The target is Tle cognate immunity protein 4 C-terminal domain-containing protein, from Massilia.

Target sequence: MIPQADVIKAFNDPKARMDFADPSGMCSFSLSNGGSMTATVQKRPKASEAKAIYDSYKATTFAALKRNSSTPAIGQEAYFGMSAKDANPGEAGFISLQGDSLFVISYRANGKIDDNVAESVLTLGRIGSGKKDNAAQSYGECEWFTPAEVTTLLGKGKPTVQRLAANHCIASANPGGSALVGMTSKHGTKESLGNIMASSTKICTVVQLPQLGANAHASFACKAPANTAMSINFVKNGTHVMMIYTPPNRAAVESDIKALEVVTKRAFDRF

Starting minibinder: MTFDEIYDEMMKNPLGQAVYPQILAKIAANPSEATADELERELREYAGDDPEEKREVDDTVRNLRALARFLRELEARQ

Computed backbone of the complex, before any changes:
């Protein structure tokens, strides 16, 4: 995905506008000269499929553009093409390959192409290729807890810890075994946590944990759904933190609070 | 919808507030529509004849399906 600001800068066009962006990874832009551009990220099931598509683009689409070249300093493999100067409408394109992913730019002029479009398209090609499947994001390590910290709680073996999103971690010991979910929201407050605790008391067993701040509590043995998990909830620095323990093959019980609280206090100190 | 938007919707009613951690435990483990169907059945069996409780279940079910969709879409991008 290419930000509107990068298109504005690359074309030196303060009126360039993103007209459309969709979840599949395509965006389109209108330029003040009447030209248009699309940028697309494609992820294929296999690297060999992405390579085949890349080679096909070179052999068909870019060959038709007449002025084309390899640009191997951009991405793993990259190719640029531009129509002849007298073509009307003029066109230019960029494609790069990185593993199983393709990044494609398609530019269409309003009339004949201006030769300086090549520099604009190549600049955006470099920017977009640097942003490859990092849209499929590495969130880094979990900030809530480590494998060592959750080993006592989760039991046998060495638990794995995985960060699934900016605000979401999961730890699990074995297939079908115990798990710990760490989850946050920046929209929680100590007051709203009080409302959550009051609502939980109607459906679950609730134990207050004032050492984790105002309205912090454990909740378990809920009437519905028939999930056996226990949660500890606290708010710190404008963040509602949920630590959710699912014991292996049993319901969570009050005595699990102590074990979950040990891990939760360590997380609390990090928020 | 973002995760915080789903959180906000879930927190709009007492049922959602109370059961969100249990829902999250199940959906995070398996974000399938089958998991959402099971959760819906359990929540509807819990609800009495009170129109407000039935409305709270409807809202909570809509929100848990949004959560499952969000997590499936997140997985598909990895």
């Amino acid at each position: 995905m290419i930000p509107q600001a990068d298109v504005i800068k690359a074309f030196n066009d303060p009126k360039a506008r993103m007209d459309f962006a969709d979840p599949s990874g395509m965006c389109s832009f209108s330029l003040s000269n009447g030209g248009s551009m699309t940028a697309t990220v494609q992820k294929r099931p296999k690297a060999s499929e992405a390579k085949a598509i890349y080679d096909s683009y070179k052999a068909t689409t870019f060959a038709a553009l007449k002025r084309n070249s390899s640009t191997p300093a951009i991405g793993q493999e990259a190719y640029f093409g531009m129509s002849a100067k007298d073509a009307n409408p003029g066109e230019a394109g960029f494609i790069s390959l990185q593993g199983d992913s393709l990044f494609v730019i398609s530019y269409r002029a309003n009339g004949k192409i201006d030769d300086n479009v090549a520099e604009s398209v190549l600049t955006l090609g470099r920017i977009g290729s640097g942003k490859k499947d990092n849209a499929a994001q590495s969130y880094g390590e979990c900030e809530w807890f480590t494998p060592a910290e959750v080993t006592t709680l989760l039991g046998k073996g060495k638990p794995t810890v995985q960060r699934l999103a900016a605000n979401h971690c999961i730890a699990s010991a074995n297939p079908g075994g115990s798990a710990l979910v760490g989850m946050t929201s920046k929209h929680g407050t100590k007051e709203s946590l009080g409302n959550i605790m009051a609502s939980s008391t109607k459906i679950c067993t609730v134990v207050q944990l004032p050492q984790l701040g105002a309205n912090a509590h454990a909740s378990f043995a809920c009437k519905a759904p028939a999930n056996t998990a226990m949660s500890i909830n606290f708010v710190k620095n404008g963040t509602h933190v949920m630590m959710i323990y699912t014991p292996p093959n049993r319901a969570a019980v009050e005595s699990d609070i102590k074990a979950l609280e040990v891990v939760t206090k360590r997380a609390f100190d990090r928020f | 919808m973002t995760f915080d938007e789903i959180y906000d919707e879930m927190m709009k009613n007492p049922l959602g507030q109370a059961v969100y951690p249990q829902i999250l435990a199940k959906i995070a483990a398996n974000p399938s529509e089958a998991t959402a169907d099971e959760l819906e059945r359990e929540l509807r069996e819990y609800a009495g004849d009170d129109p407000e409780e039935k409305r709270e279940v409807d809202d909570t079910v809509r929100n848990l399906r949004a959560l499952a969709r969000f997590l499936r879409e997140l997985e598909a991008r990895q």

All structures and outcomes here are computed, not measured by experiment.

Does L24→I make this binder stickier to the target? No, it is predicted to be about equally sticky. In helix 2, L24 rests against target M183 and I244, whereas isoleucine only grazes I244. The binder shifts, gaining some contacts and losing others, which may even out. The starting design remains the incumbent.

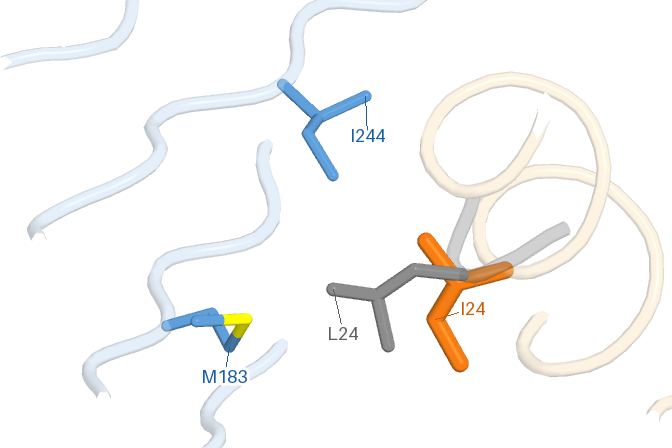
L24→I beside target M183 and I244, with the old side chain gray, the new one orange and target residues blue. In every panel, a dashed line is a polar contact in that particular model; the text follows the consensus of the predictions, so the two can differ.

What is your verdict on P14→N: a help, a hindrance, or neither? A large hindrance to predicted binding. P14 only brushes target S199, yet with asparagine the binder cannot be placed reliably. Proline restricts the backbone, so its role may be to shape the start of helix 2.

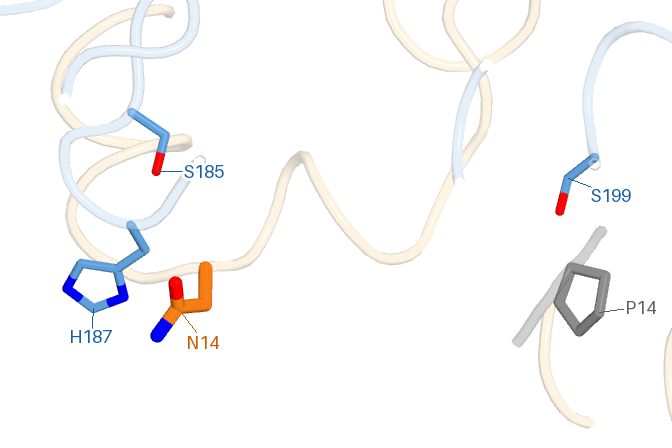
P14→N laid onto the incumbent's pose, with target S185, H187 and S199.

Following A18→V, how does the candidate compare with the incumbent? It is expected to bind comparably. In helix 2, A18 lies against target S199 and I203. The bulkier valine finds no lasting contact and the binder docks differently, so the contacts leave the tie unexplained.

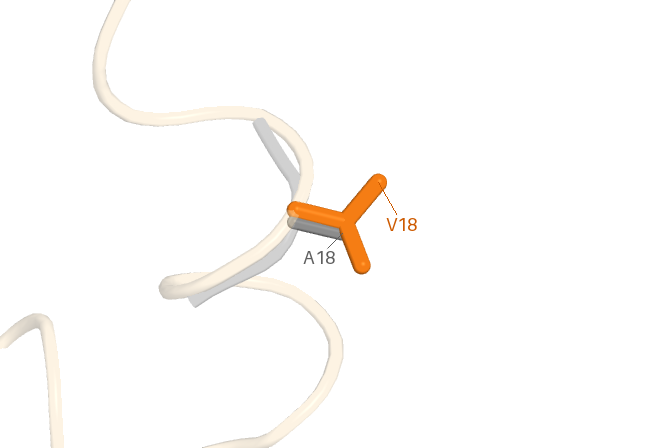
A18→V, with the old binder laid onto the new pose.

What does K26→R do to binding? It strengthens predicted binding. Lysine in helix 2 leans on target N227, while arginine hydrogen-bonds to the backbone of target A226, and binder L43 gains contact with target P225. Arginine's guanidinium group is a good donor for backbone carbonyls, which plausibly helps secure this loop. The candidate becomes the incumbent.

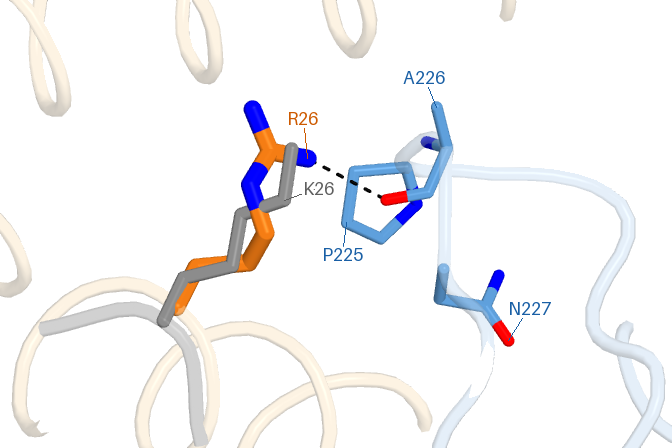
K26→R beside target P225, A226 and N227.

Is Q17→P deleterious to binding? Yes, it is predicted to be deleterious. Proline keeps this helix 2 position against target I196 but cannot make glutamine's hydrogen bond to target S199, and it may strain the helix. The binder shifts, and despite new contacts elsewhere, its Y7 and D8 lose their hydrogen bonds to target H240 and H187.

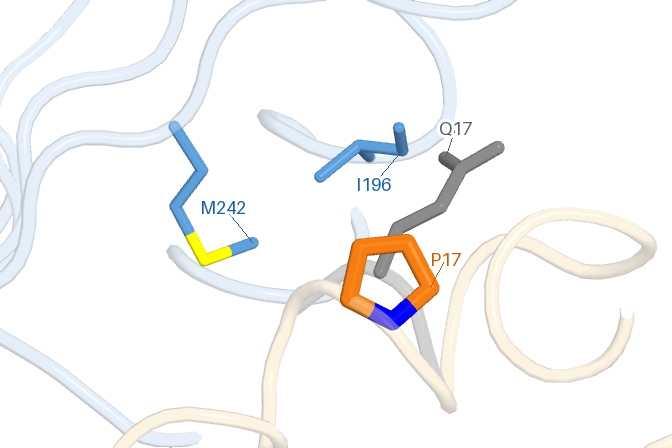
Q17→P near target I196 and M242, with the old binder laid onto the new pose.

Where does P14→M belong: stronger binder, weaker binder, or no change? Weaker binder, as modelled. Proline's light touch on target S199 disappears, methionine finds no stable partner, and the binder sits differently. A flexible hydrophobic chain apparently cannot replace the ring in helix 2.

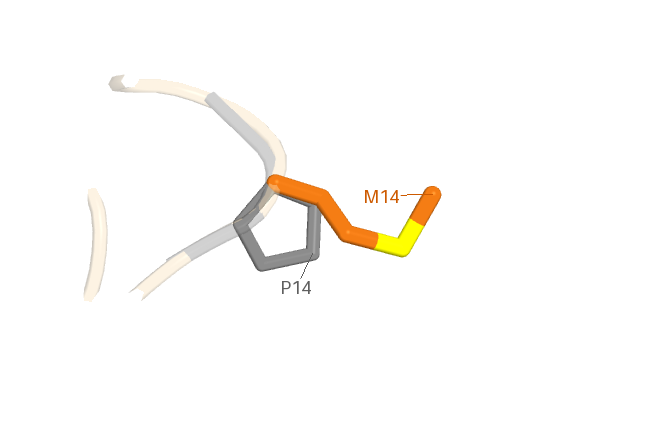
P14→M, with the old binder superimposed on the new pose.

Does Q78→I make the binder stickier? No, its computed stickiness is about the same. The terminal glutamine skims target L164, while isoleucine settles against it and binder R77 reaches target S24 and T40. The hydrophobic pairing is sensible, but contacts at a presumably mobile chain end may be worth little.

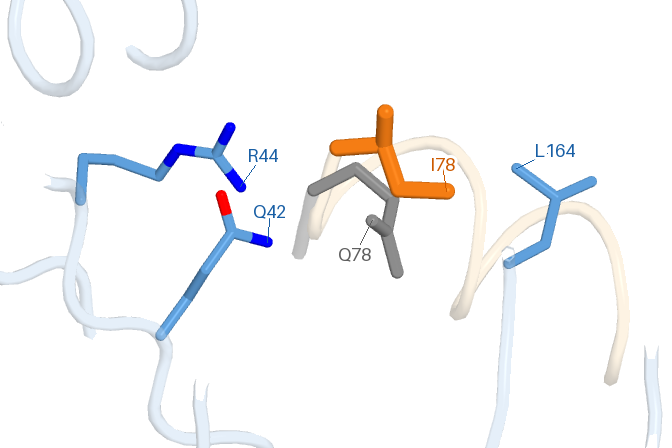
Q78→I near target Q42, R44 and L164, with the old binder laid onto the new pose.

Would you call L39→Y a help, a hindrance, or neither? A hindrance, by prediction. In helix 3, tyrosine retains leucine's contact with target P225 and adds a hydrogen bond to target N227. However, binder Q22 and L43 lose their hold on P225, suggesting that the larger ring disturbs the fit around this loop.

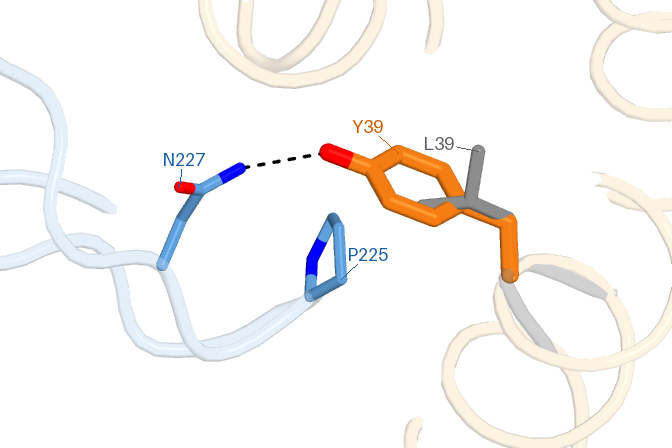
L39→Y beside target P225 and N227, with the old binder laid onto the new pose.

After E75→N, how does the candidate measure up to the incumbent? It is predicted to bind better. In helix 4, E75 has no persistent target contact, and asparagine only just reaches target Q162. The binder shifts, its Y7 losing packing against target H240 and its D8 leaving target H187. Removing a charge may favor the new placement, but the contacts do not explain the gain. This candidate, which also carries K26→R, becomes the incumbent.

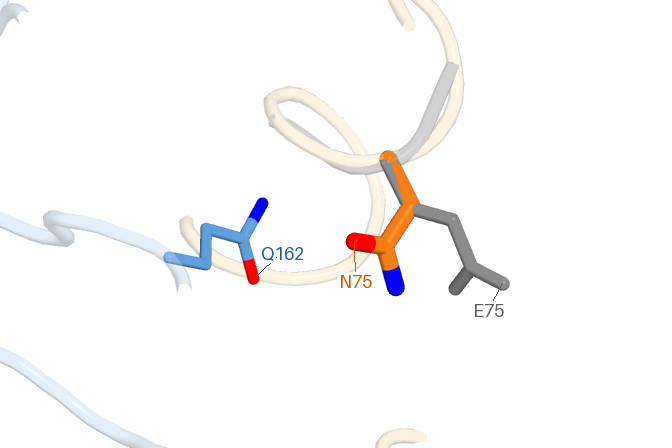
E75→N near target Q162, with the old binder superimposed on the new pose.

What does E56→Q do to binding? Nothing notable; predicted binding holds steady. Neither side chain at this helix 4 position engages the target consistently, which probably explains why the charge matters little.

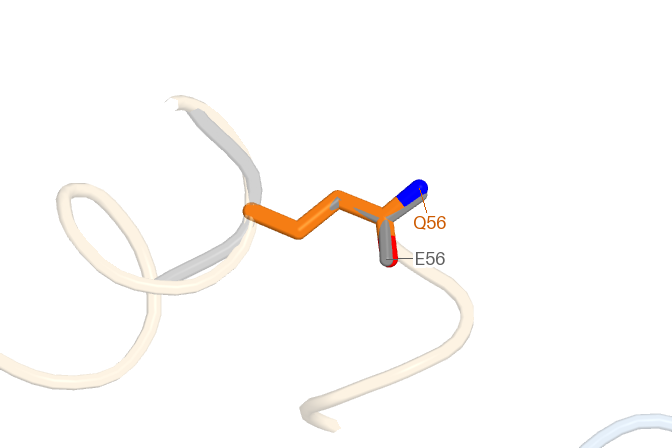
E56→Q, with the old binder laid onto the new pose.

Is Y7→M deleterious to binding? Yes, severely so in the prediction. In the incumbent, Y7 of helix 1 lies against target T184 and K186. Methionine meets target M242 instead, and the binder moves, its F3 exchanging target A165 for M183. The broad aromatic ring seems to seat helix 1 on these strands in a way a slender chain cannot.

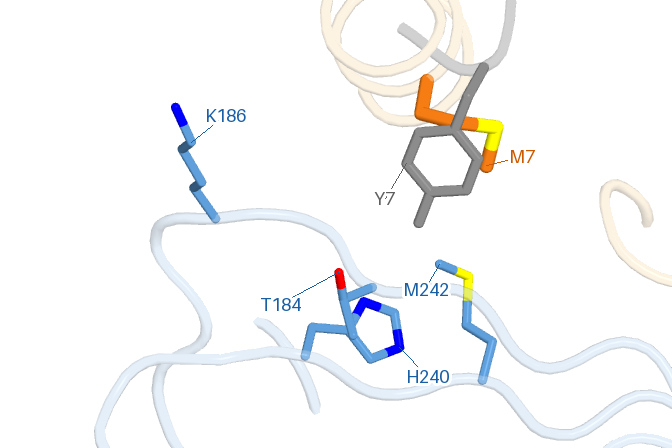
Y7→M among target T184, K186, H240 and M242.

Which bin takes E42→G: stronger binder, weaker binder, or no change? No change is predicted. In helix 3, E42 presses on target P225 and hydrogen-bonds to the backbone of target A226, whereas glycine scarcely reaches the loop. Binder R26 also loses its bond to A226. Binder Q22, however, gains hydrogen bonds to the backbone of target N227 and T228, which may compensate.

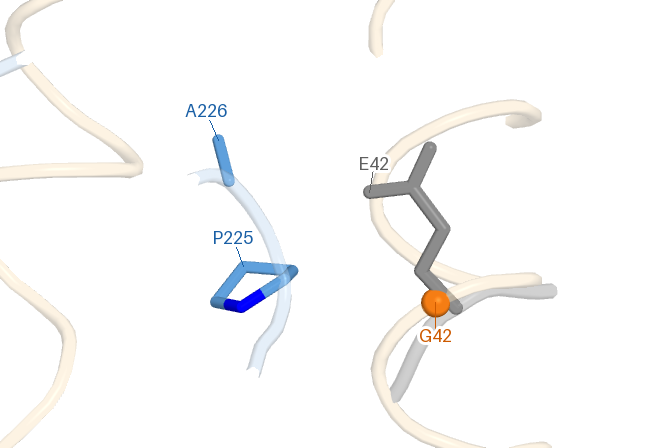
E42→G beside target P225 and A226.

Does P14→D make the binder stickier? No, it is modelled as far less sticky. Aspartate loses proline's faint contact with target S199 and holds nothing in its place. As the binder shifts, its Q17, V19 and Y20 give up interactions with target S199, P225 and M242 respectively, consistent with proline positioning helix 2.

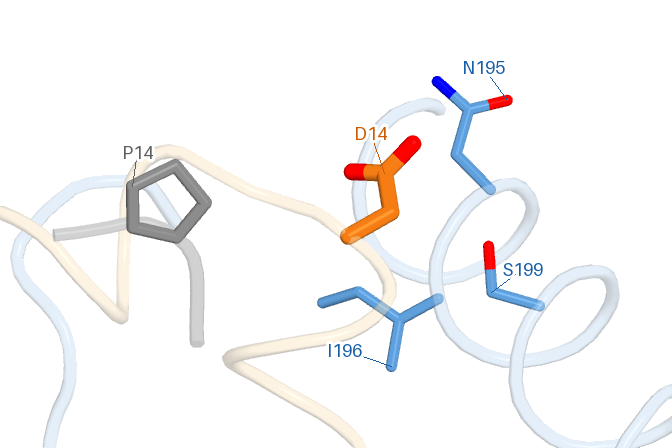
P14→D near target N195, I196 and S199, with the old binder laid onto the new pose.

Is Q17→I a help, a hindrance, or neither? A major hindrance to computed binding. Isoleucine loses both the hydrogen bond to target S199 and the packing against target I196, and neighboring helix 2 residues slip from their partners. Proline at least kept the I196 contact, so glutamine probably contributes both reach and a polar tip.

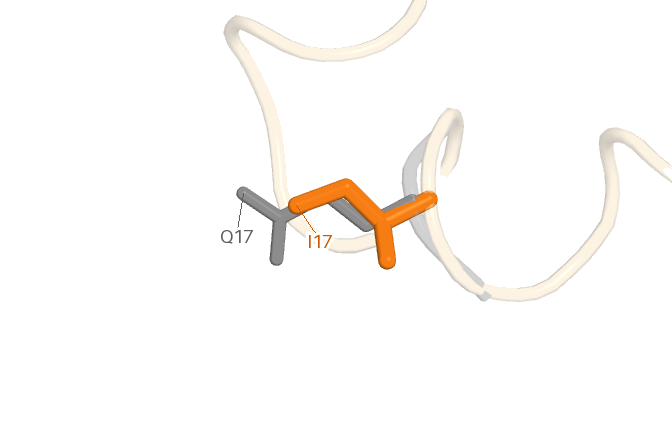
Q17→I, with the old binder superimposed on the new pose.

Following P14→H, how does the candidate compare with the incumbent? It is expected to bind far worse. Where proline grazes target S199, histidine makes no lasting contact, and the binder adopts another pose. Amide, hydrophobic, acidic and aromatic replacements all fare worse, which points to proline's backbone geometry as the likely requirement.

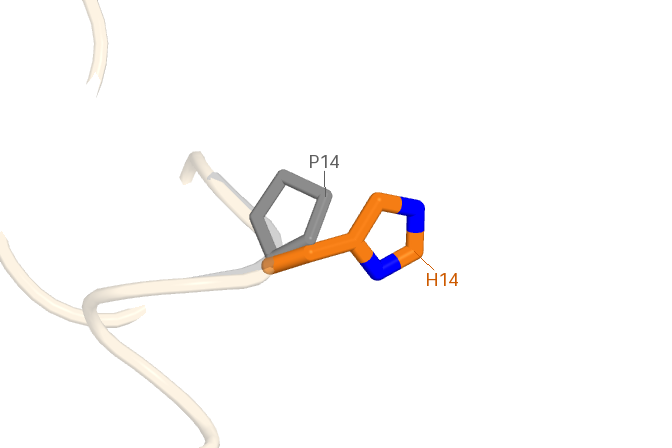
P14→H, with the old binder laid onto the new pose.

The best design overall carries K26→R and E75→N. Its interface is modelled with confidence, and it is predicted to bind far better than the starting design.

Final sequence: MTFDEIYDEMMKNPLGQAVYPQILARIAANPSEATADELERELREYAGDDPEEKREVDDTVRNLRALARFLRELNARQ

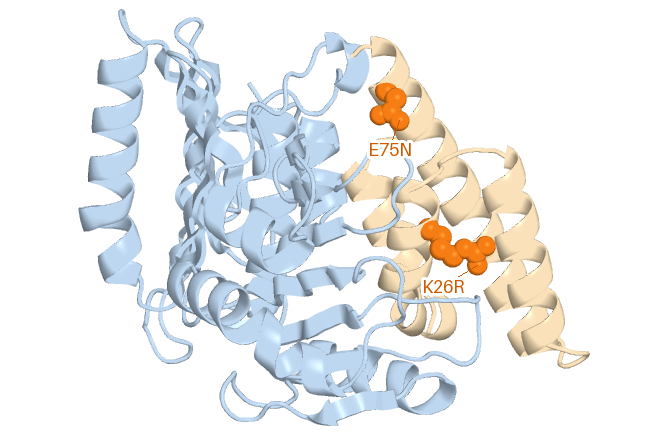
The final complex, with the target pale blue, the binder pale orange and the side chains from K26→R and E75→N as orange spheres.

The predictions favor an interface centered on binder helix 2. It offers a long polar Q17 to target I196 and S199, and nonpolar surface from V19, Y20 and P21 to target I203, P225, M242 and I244. The target loop around P225 appears to suit backbone hydrogen bonding, from binder Q22 and R26, along with packing from binder L39, L43 and Y46. Elsewhere on the binder, aromatic Y7 covers target T184 and K186, D8 forms a salt bridge with that lysine, and F3, L71 and L74 gather around target L164. Many of these roles rest on modelled contacts alone.

Among the binder substitutions tried, the predictions favor arginine at 26 and asparagine at 75, and tolerate the changes at 18, 24, 42, 56 and 78. They argue against replacing P14, giving up glutamine at 17, trading Y7 for methionine, or enlarging L39 to tyrosine.